# Nanobody against a RelA/SpoT family protein

The target is a RelA/SpoT family protein from *Streptococcus sanguinis*. Residues are numbered sequentially along each chain.

Target sequence: MEKNLKEILSQFDSTKNNYERLLEYIEATIKSLMENEKIQIHEIKGRIKDKESLSKKIETKDYKYSSLSDITDICGIRIITYFSDDVDKIASLLEEEFDLDKENSIDKRKPKILLNLAMYLYTIY

Starting nanobody: QVQLVESGGGLVQPGGSLRLSCAASGITYRNYLMGWYRQAPGKQRELVARSIFRRVKDYADSVKGRFTISRDNDKSTVYLQMNSLKPEDTAVYYCNIVSFSLRIPPLEDSWGQGTQVTVSS

Predicted structure:
């Protein structure tokens, strides 16, 4: 139980730079897709859980995780659009471009939406 | 183990064309970035063209409009079509692949051996 926590945090430390590189690639891809489709976005922001948040999640989930790969929301990307009618188009473009993990992705096509590989899609209006 | 085999380099006159190929094997993850870099003698390796995921392409300013990157995912192969070649395009061209899982990115960063492109009268 606590042994798994130590191992997961060690895995996180050794792979954090790879998460940062992944977010950079995904952000660049999303920006290029939006530019090509002439879709204005307000904000795109990536995030990575810090170790405190990761530890708390493992503890509150009763140590059910056996490795870092079991935790699907270690990083996420938030996309905020100006117009709500762009949300479905953006979601479709992302589904075509990325090999999404459908089991852990939540398709939220509302002003406060969640779609991804731990991605969140919002409208600012 | 990712292995990369590059081909298509050679000697060509200014204004000519070449098509580089890079065939990959042993890719573990389905999501990958494929690209071409080049290094001229005495210079640092620089990005030429990069295909990010399925359709996003990124080109160096010096090759925009002349070079086209494409990929055949069924064959795990990336191509670089080089048109209107100039003497300044002379370099060793390297294929690069970065593959990863979107959830957990253990990145596999692999390079080819390089193929020489020479543009000379």
């Amino acid at each position: 139980m606590e042994k798994n926590l130590k191992e997961i945090l060690s895995q996180f430390d050794s792979t954090k730079n790879n998460y940062e590189r992944l977010l950079e690639y995904i952000e660049a891809t999303i920006k290029s897709l939006m530019e090509n489709e002439k879709i204005q976005i307000h904000e795109i922001k990536g995030r990575i859980k810090d170790k405190e948040s990761l530890s708390k999640k493992i503890e509150t989930k009763d140590y059910k995780y056996s490795s870092l790969s079991d935790i699907t929301d270690i990083c996420g990307i938030r996309i905020i659009t100006y117009f709500s009618d762009d949300v479905d188009k953006i979601a479709s473009l992302l589904e075509e471009e990325f090999d999404l993990d459908k089991e852990n992705s939540i398709d939220k096509r509302k002003p406060k939406i969640l779609l991804n590989l731990a991605m969140y899609l919002y409208t600012i209006y | 183990q990712v292995q990369l085999v590059e081909s298509g380099g050679g000697l060509v006159q200014p204004g000519g064309s070449l098509r580089l190929s890079c065939a990959a094997s042993g890719i573990t993850y389905r999501n990958y970035l494929m690209g071409w870099y080049r290094q001229a003698p005495g210079k640092q390796r620089e990005l030429v063209a990069r295909s990010i995921f399925r359709r996003v392409k990124d080109y160096a300013d010096s090759v925009k409009g002349r070079f086209t990157i494409s990929r055949d995912n069924d064959k795990s192969t990336v191509y670089l079509q080089m048109n209107s070649l100039k003497p300044e395009d002379t370099a060793v061209y390297y294929c690069n692949i970065v593959s990863f899982s979107l959830r957990i990115p253990p990145l596999e960063d692999s390079w080819g051996q390089g193929t020489q492109v020479t543009v000379s009268s």

Every structure and every binding effect on this page is computed by a structure prediction model, and none has been measured.

## CDR2 and CDR3 together

The first mutant carries two edits: valine in place of Arg55 in CDR2, and phenylalanine in place of Leu102 in CDR3. The parent, here the starting nanobody, has no confidently predicted placement on the target, so the old contacts can't be read. What the two edits do to predicted binding, relative to the parent, is essentially nothing. The placement remains uncertain, so the contacts offer no explanation. The parent stays.

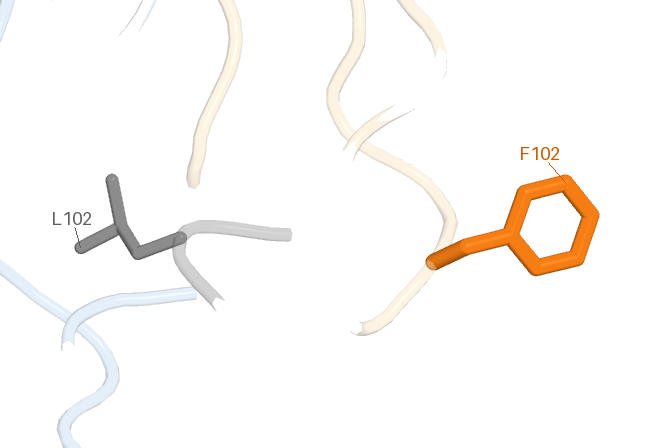
Close-up of phenylalanine in place of Leu102, with the old side chain gray and the new one orange; target residues, where a close-up has them, are blue. Throughout, dashed lines are the polar contacts of just the one model drawn; some don't hold up in repeat predictions, and the text doesn't count them.

The next mutant has tyrosine in place of Arg54, leucine in place of Val56 and leucine in place of Phe100. The first two sit in CDR2, the third in CDR3, and again there are no reliable contacts to describe beforehand. Introducing the three edits is predicted to lower binding to the target. No trustworthy placement appears afterwards either, so the cause stays open. The parent is unchanged.

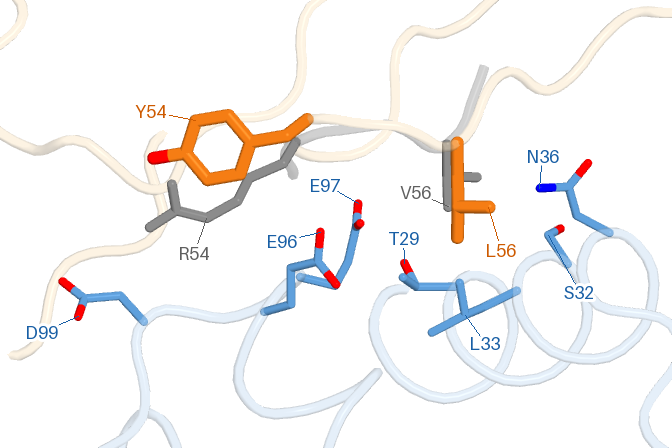
Close-up of leucine in place of Val56 and tyrosine in place of Arg54, near target residues Thr29, Ser32, Leu33, Asn36, Glu96, Glu97 and Asp99.

Another mutant puts alanine in place of Val56 and valine in place of Pro105, again from a parent without a dependable placement. For this variant, the modelled interface with the target binds better. A confident placement now exists: the binder's Ala56 rests against the target's Thr29, and its Val105 against the target's Tyr19. A small residue at 56 and a hydrophobic one at 105 probably suit these neighbors, though the two edits can't be separated. This mutant becomes the parent.

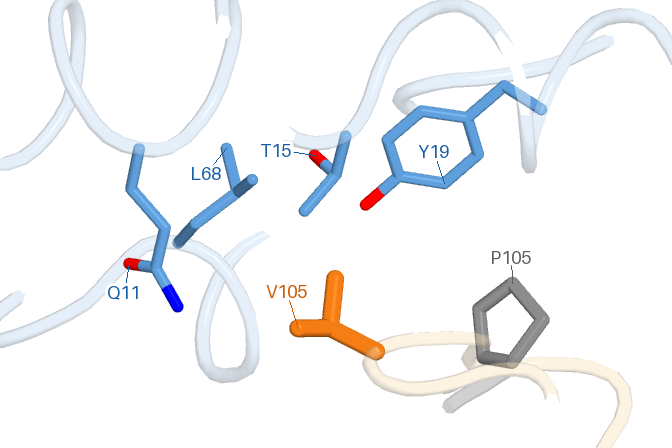
Close-up of valine in place of Pro105, near target residues Gln11, Thr15, Tyr19 and Leu68.

## The end of CDR3, at Arg21

This mutant has a single edit, glutamate in place of Asp109, late in CDR3. The old aspartate forms a salt bridge with the target's Arg21. The variant is predicted to behave as an improved binder. Glu109 makes the same salt bridge, so the contact list doesn't show where the gain comes from. Glutamate keeps the charge on a longer side chain, which may suit Arg21 better. It becomes the parent.

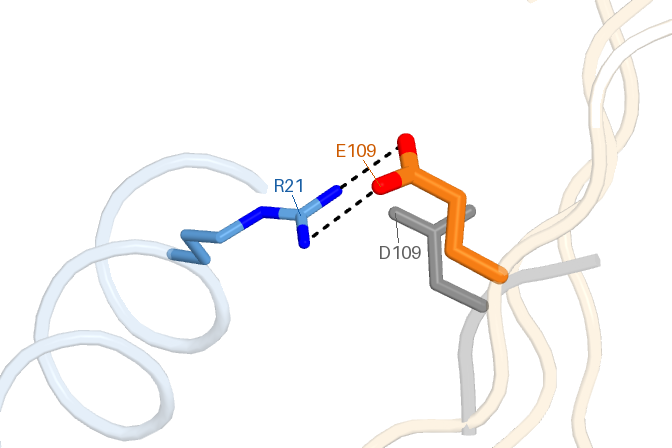
Close-up of glutamate in place of Asp109, facing the target's Arg21.

## CDR3 along the helices, with CDR2 alongside

Three edits come together here: serine in place of Ile52, tyrosine in place of Phe100 and isoleucine in place of Leu107. In the parent, Ile52 lies only loosely near the target's Tyr25, Ala28, Thr29 and Glu97, Phe100 packs on Leu22, and Leu107 packs on Asn18 and Arg21. As a result of the edits, predicted affinity holds.

Ser52 now hydrogen-bonds to Glu97, Tyr100 stays on Leu22, and Ile107 keeps Arg21 but leaves Asn18. Elsewhere, the binder's Leu102 reaches Phe98 and the backbone of its Arg103 hydrogen-bonds to Asn116. In exchange, Arg50 loses its salt bridge with Glu24, and Phe53 loses its packing on Thr29 and Glu97. Gains and losses may simply offset each other. The parent stays.

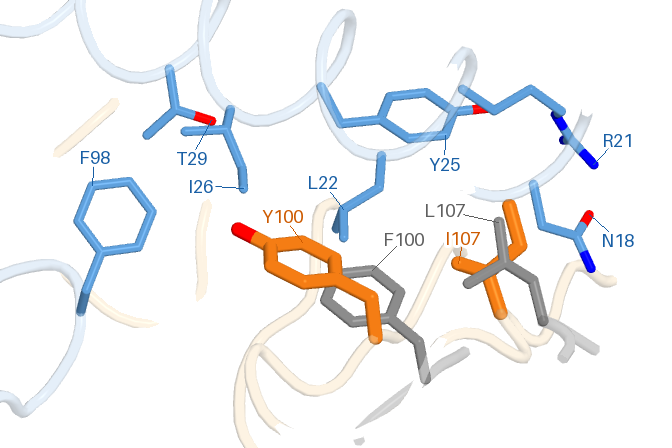
Close-up of isoleucine in place of Leu107 and tyrosine in place of Phe100, near target residues Asn18, Arg21, Leu22, Tyr25, Ile26, Thr29 and Phe98.

The next mutant combines methionine in place of Phe53, isoleucine in place of Arg103 and threonine in place of Val105. In the parent, Phe53 packs on the target's Thr29, Glu97 and Phe98, Arg103 on Leu115, and Val105 on Asn18 and Tyr19. What the combination produces, where the target is concerned, is far weaker predicted binding. The confident placement is gone, and with it any readable contacts. Threonine is more polar than valine, which may cost packing at 105, but the three edits share the blame. The parent stays.

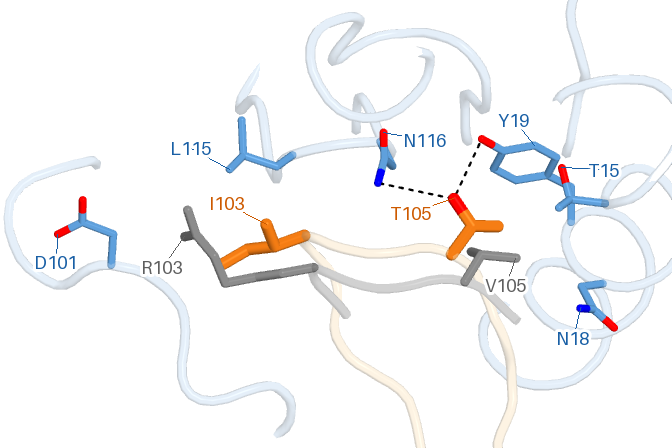
Close-up of threonine in place of Val105 and isoleucine in place of Arg103, near target residues Thr15, Asn18, Tyr19, Asp101, Leu115 and Asn116.

Here tryptophan stands in place of Phe100, isoleucine in place of Pro106 and phenylalanine in place of Leu107, all in CDR3. Phe100 packs on the target's Leu22, Pro106 is only loosely near Asn18, and Leu107 packs on Asn18 and Arg21. What the three edits do to predicted binding, relative to the parent, is reduce it severely. The model no longer places the binder with confidence. Tryptophan and phenylalanine are both larger than the residues they replace, so crowding is a plausible cause, but not a proven one. The parent stays.

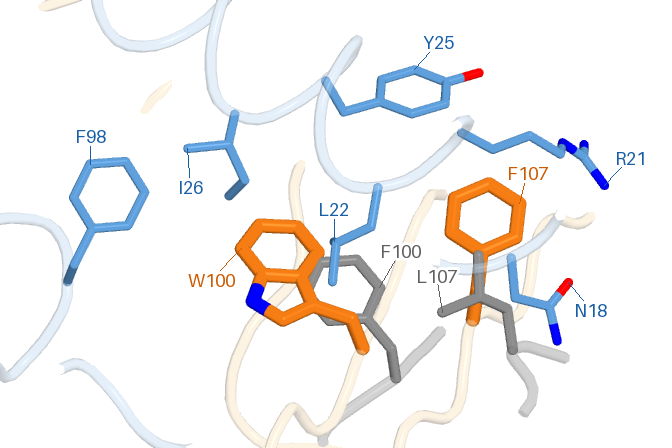
Close-up of phenylalanine in place of Leu107 and tryptophan in place of Phe100, near target residues Asn18, Arg21, Leu22, Tyr25, Ile26 and Phe98.

## CDR2 at the acidic stretch, and its neighbors

This mutant has one edit, histidine in place of Phe53 in CDR2. The phenylalanine packs on the target's Thr29, Glu97 and Phe98. Introducing histidine is predicted to lower binding to the target by a large margin. The confident placement disappears. Because nothing else changes, the loss belongs to this edit in this parent. Histidine is more polar than phenylalanine, so it probably makes a poorer packing partner here. The parent stays.

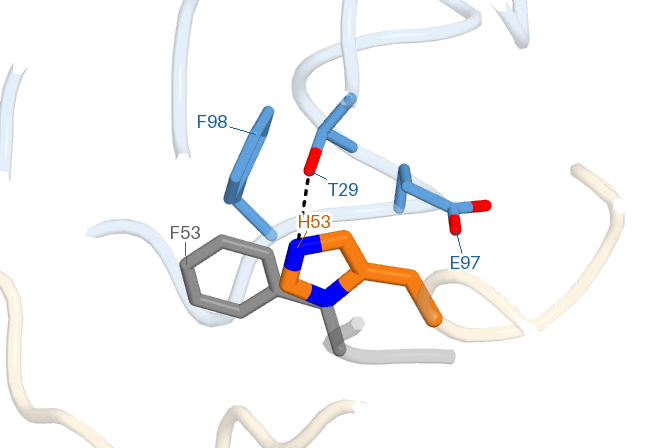
Close-up of histidine in place of Phe53, near target residues Thr29, Glu97 and Phe98.

The next mutant has histidine in place of Arg30 in CDR1, tyrosine in place of Arg55 in CDR2 and serine in place of Val105 in CDR3. Arg30 forms a salt bridge with the target's Asp99. Arg55 packs on Leu33, forms salt bridges with Glu96 and Glu97, and hydrogen-bonds to Glu97 through its backbone. Val105 packs on Asn18 and Tyr19. For this variant, the predicted interface binds far worse, and no confident placement survives. Two arginines that pair with acidic target residues are gone, which likely hurts, although the serine may contribute too. The parent stays.

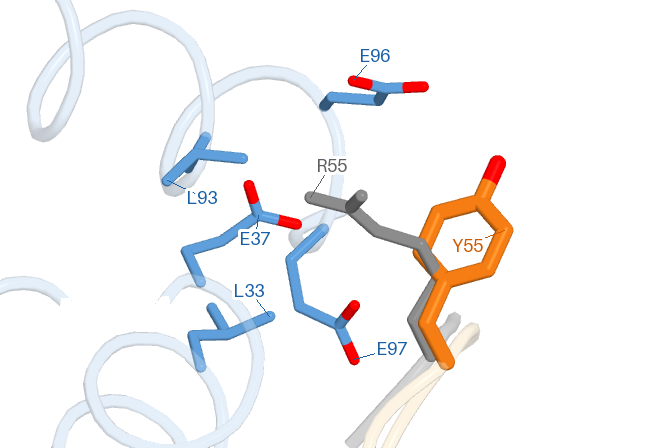
Close-up of tyrosine in place of Arg55, near target residues Leu33, Glu37, Leu93, Glu96 and Glu97.

Another mutant brings serine in place of Ile52, tyrosine in place of Asp58 and tyrosine in place of Phe100. Ile52 and Asp58 have only loose contacts, Asp58's being with the target's Ala28, while Phe100 packs on Leu22. The variant is predicted to behave as an improved binder.

The whole placement shifts. Ser52 hydrogen-bonds to Glu97, Tyr100 packs on Leu22 and Phe98, and Tyr58 sits loosely near Ser32. Arg55 gains a salt bridge with Glu37, Ala56 packs on Leu33, and the backbone of Lys57 hydrogen-bonds to Asn36. Arg50 loses Glu24, and Phe53 loses Thr29 and Glu97. The serine and the tyrosine at 100 made no difference earlier alongside isoleucine at 107. Removing the negative charge at 58 may therefore help near a glutamate-rich surface, but this isn't isolated. The mutant becomes the parent.

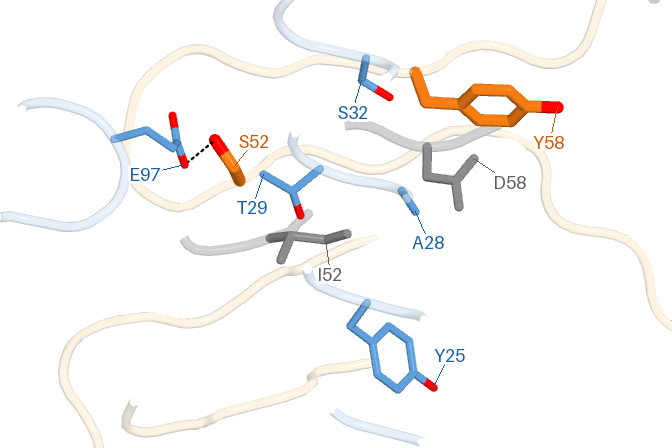
Close-up of serine in place of Ile52 and tyrosine in place of Asp58, near target residues Tyr25, Ala28, Thr29, Ser32 and Glu97.

Three CDR2 edits follow: isoleucine in place of Arg50, asparagine in place of Ser52 and tyrosine in place of Phe53. In this parent Arg50 packs on the target's Tyr25, Ser52 hydrogen-bonds to Glu97, and Phe53 has no lasting contact. As a result of the edits, predicted affinity decreases sharply.

Ile50 still packs on Tyr25, Asn52 both hydrogen-bonds to and packs on Glu97, and Tyr53 remains without a contact. The placement shifts, however. The binder's Tyr37 now meets Arg21 and Glu24, while Lys57 loses Asn36, Val105 loses Thr15 and Leu107 loses Arg21. The edited residues' own contacts don't explain the drop; losing the positive charge at 50 may play a part. The parent stays.

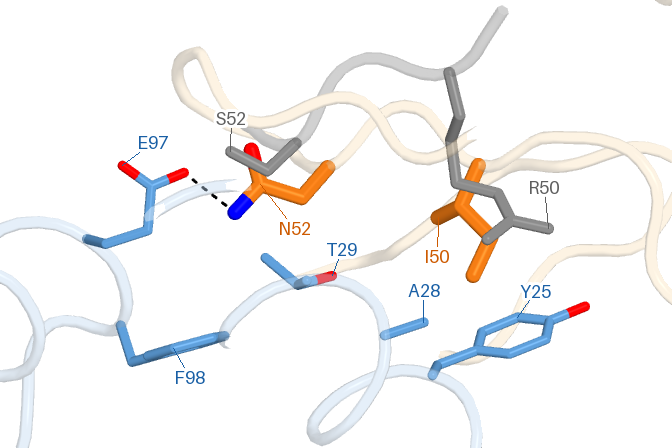
Close-up of asparagine in place of Ser52 and isoleucine in place of Arg50, near target residues Tyr25, Ala28, Thr29, Glu97 and Phe98.

This mutant pairs leucine in place of Phe53 with asparagine in place of Pro106. Phe53 has no stable contact in the parent, and Pro106 is only loosely near the target's Asn18. What the pair produces, where the target is concerned, is tighter predicted binding. Leu53 still touches nothing steadily, but Asn106 hydrogen-bonds to Asn18. Val105 gains packing on Leu22 and Asn116 and leaves Thr15, while Arg54 loses a salt bridge with Asp99. Asparagine's polar side chain can make a bond that proline's can't, a likely but unisolated source of the gain. The mutant becomes the parent.

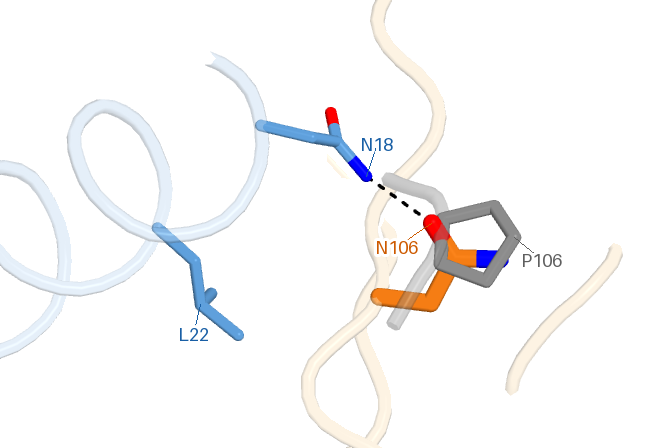
Close-up of asparagine in place of Pro106, near target residues Asn18 and Leu22.

## All three loops around Phe98 and Glu97

Here serine stands in place of Arg30, tyrosine in place of Leu102 and valine in place of Ile104. Arg30 pairs with the target's Asp99, though it also sits near the like-charged Lys102. The binder's Leu102 packs on Ile26, Phe98 and Leu114, and Ile104 is loosely near Tyr19 and Asn116. What these edits do to predicted binding, relative to the parent, is reduce it. Ser30 and Val104 have no lasting contact, and Tyr102 packs on Ile26 and Leu115 instead. Tyr100 lets go of Ile26 and Phe98, while the backbone of Ala56 gains a hydrogen bond to Glu97. The lost charge pair at 30 and the thinner packing around Phe98 are both plausible causes. The parent stays.

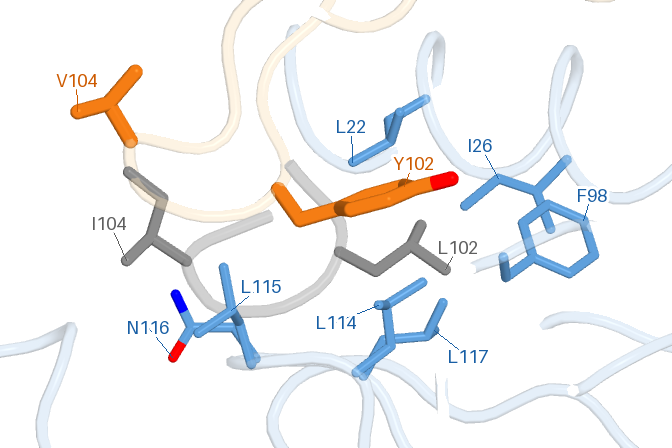
Close-up of tyrosine in place of Leu102 and valine in place of Ile104, near target residues Leu22, Ile26, Phe98, Leu114, Leu115, Asn116 and Leu117.

The next mutant has alanine in place of Ser52, whose side chain hydrogen-bonds to the target's Glu97. Introducing alanine is predicted to leave binding to the target intact. Ala52 packs on Glu97 instead. The backbones of Leu53 and Arg54 gain hydrogen bonds to Glu97, and Ala56 packs on Ser32, while Arg54's side chain gives up its hydrogen bonds to the backbone of Glu96 and Glu97. The new bonds may compensate for the old. The parent stays.

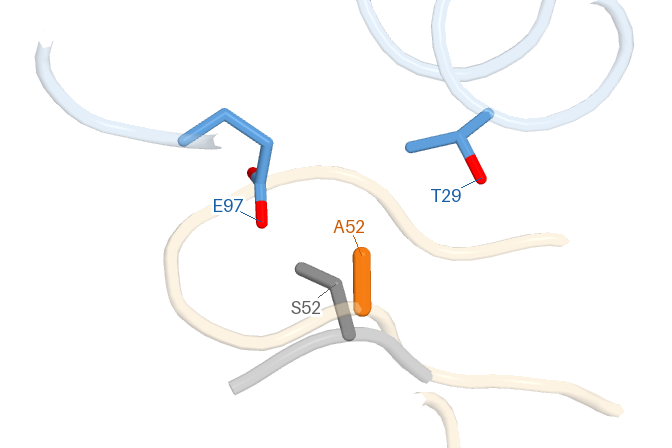
Close-up of alanine in place of Ser52, near target residues Thr29 and Glu97.

Another CDR3 mutant has phenylalanine in place of Tyr100, glutamate in place of Leu102 and lysine in place of Arg103. Tyr100 packs on the target's Leu22, Ile26 and Phe98, and Leu102 on Ile26, Phe98 and Leu114. Arg103 packs on Leu115 and shares a backbone-to-backbone hydrogen bond with Asn116. For this variant, the predicted interface binds worse.

Phe100 keeps only Leu22, and Glu102 and Lys103 hold nothing steadily. Ala56 gains Thr29 and Val105 gains Asn18, but Val105 loses Asn116 and Asn106 loses its bond to Asn18. A charged glutamate is a poor match for the hydrophobic patch Leu102 occupies, which probably accounts for part of the drop. The parent stays.

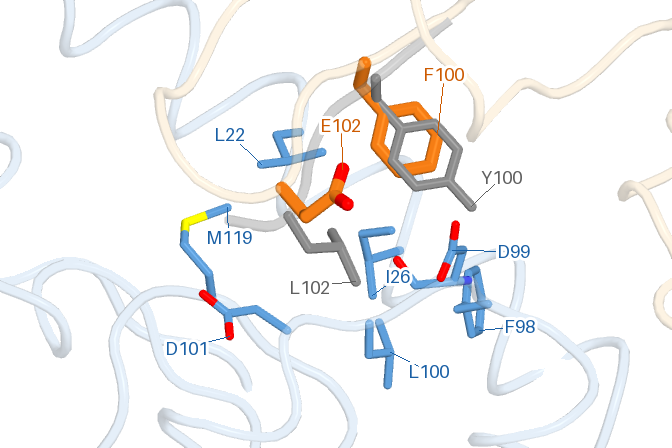
Close-up of glutamate in place of Leu102 and phenylalanine in place of Tyr100, near target residues Leu22, Ile26, Phe98, Asp99, Leu100, Asp101 and Met119.

This mutant has leucine in place of Ile104, which is only loosely near the target's Tyr19 and Asn116. The variant is predicted to behave as a binder equivalent to the parent. Leu104 makes no lasting contact. The two side chains are similar in size and polarity, and little depended on the old one. The parent stays.

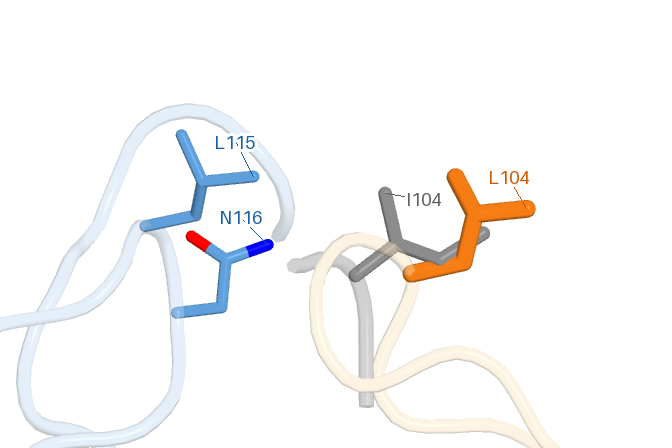
Close-up of leucine in place of Ile104, near target residues Leu115 and Asn116.

## The complete interface

The best design is the mutant with Leu53 and Asn106, which also carries Ser52, Ala56, Tyr58, Tyr100, Val105 and Glu109 from earlier parents. It is predicted to bind far better than the starting nanobody, with moderate confidence in its interface.

Best design: QVQLVESGGGLVQPGGSLRLSCAASGITYRNYLMGWYRQAPGKQRELVARSSLRRAKYYADSVKGRFTISRDNDKSTVYLQMNSLKPEDTAVYYCNIVSYSLRIVNLEESWGQGTQVTVSS

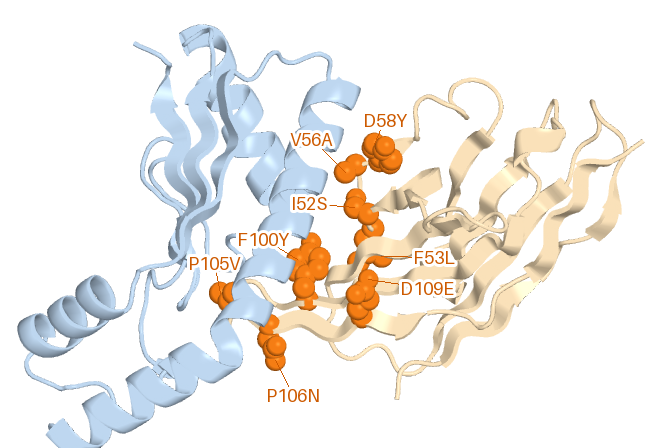
The whole complex, with the target pale blue, the binder pale orange and the side chains that differ from the start shown as orange spheres.

## What this target wants from a binder

The predictions favor a hydrophobic CDR3 center. Leucine at 102 covers the target's Ile26, Phe98 and Leu114; tyrosine and glutamate there both came in weaker combinations. Tyrosine at 100 serves the same patch, while the bulkier tryptophan appeared only in a mutant that failed badly. Valine at 105 fits among Tyr19, Leu22 and Leu117, and the more polar threonine and serine both arrived with large losses, always beside other edits.

Around this center, charge and polarity matter. Glutamate at 109 opposite Arg21 is the clearest single gain, and asparagine at 106 can bond to Asn18. Arginines at 30, 54 and 55 face Asp99, Glu96, Glu97 and Glu37. Once a confident placement exists, replacing Arg30 or Arg55 coincides with losses, so keeping their positive charge looks prudent.

Position 53 depends on the placement: histidine alone is very damaging in the earlier one, yet leucine is accepted in the later one, where the residue touches nothing steadily. Alanine suits 56. Positions 52 and 104 are more forgiving, since serine to alanine and isoleucine to leucine each change little. The predictions advise against a charge at 102, extra bulk at 100 and 107, and loss of the arginines that face the acidic stretch.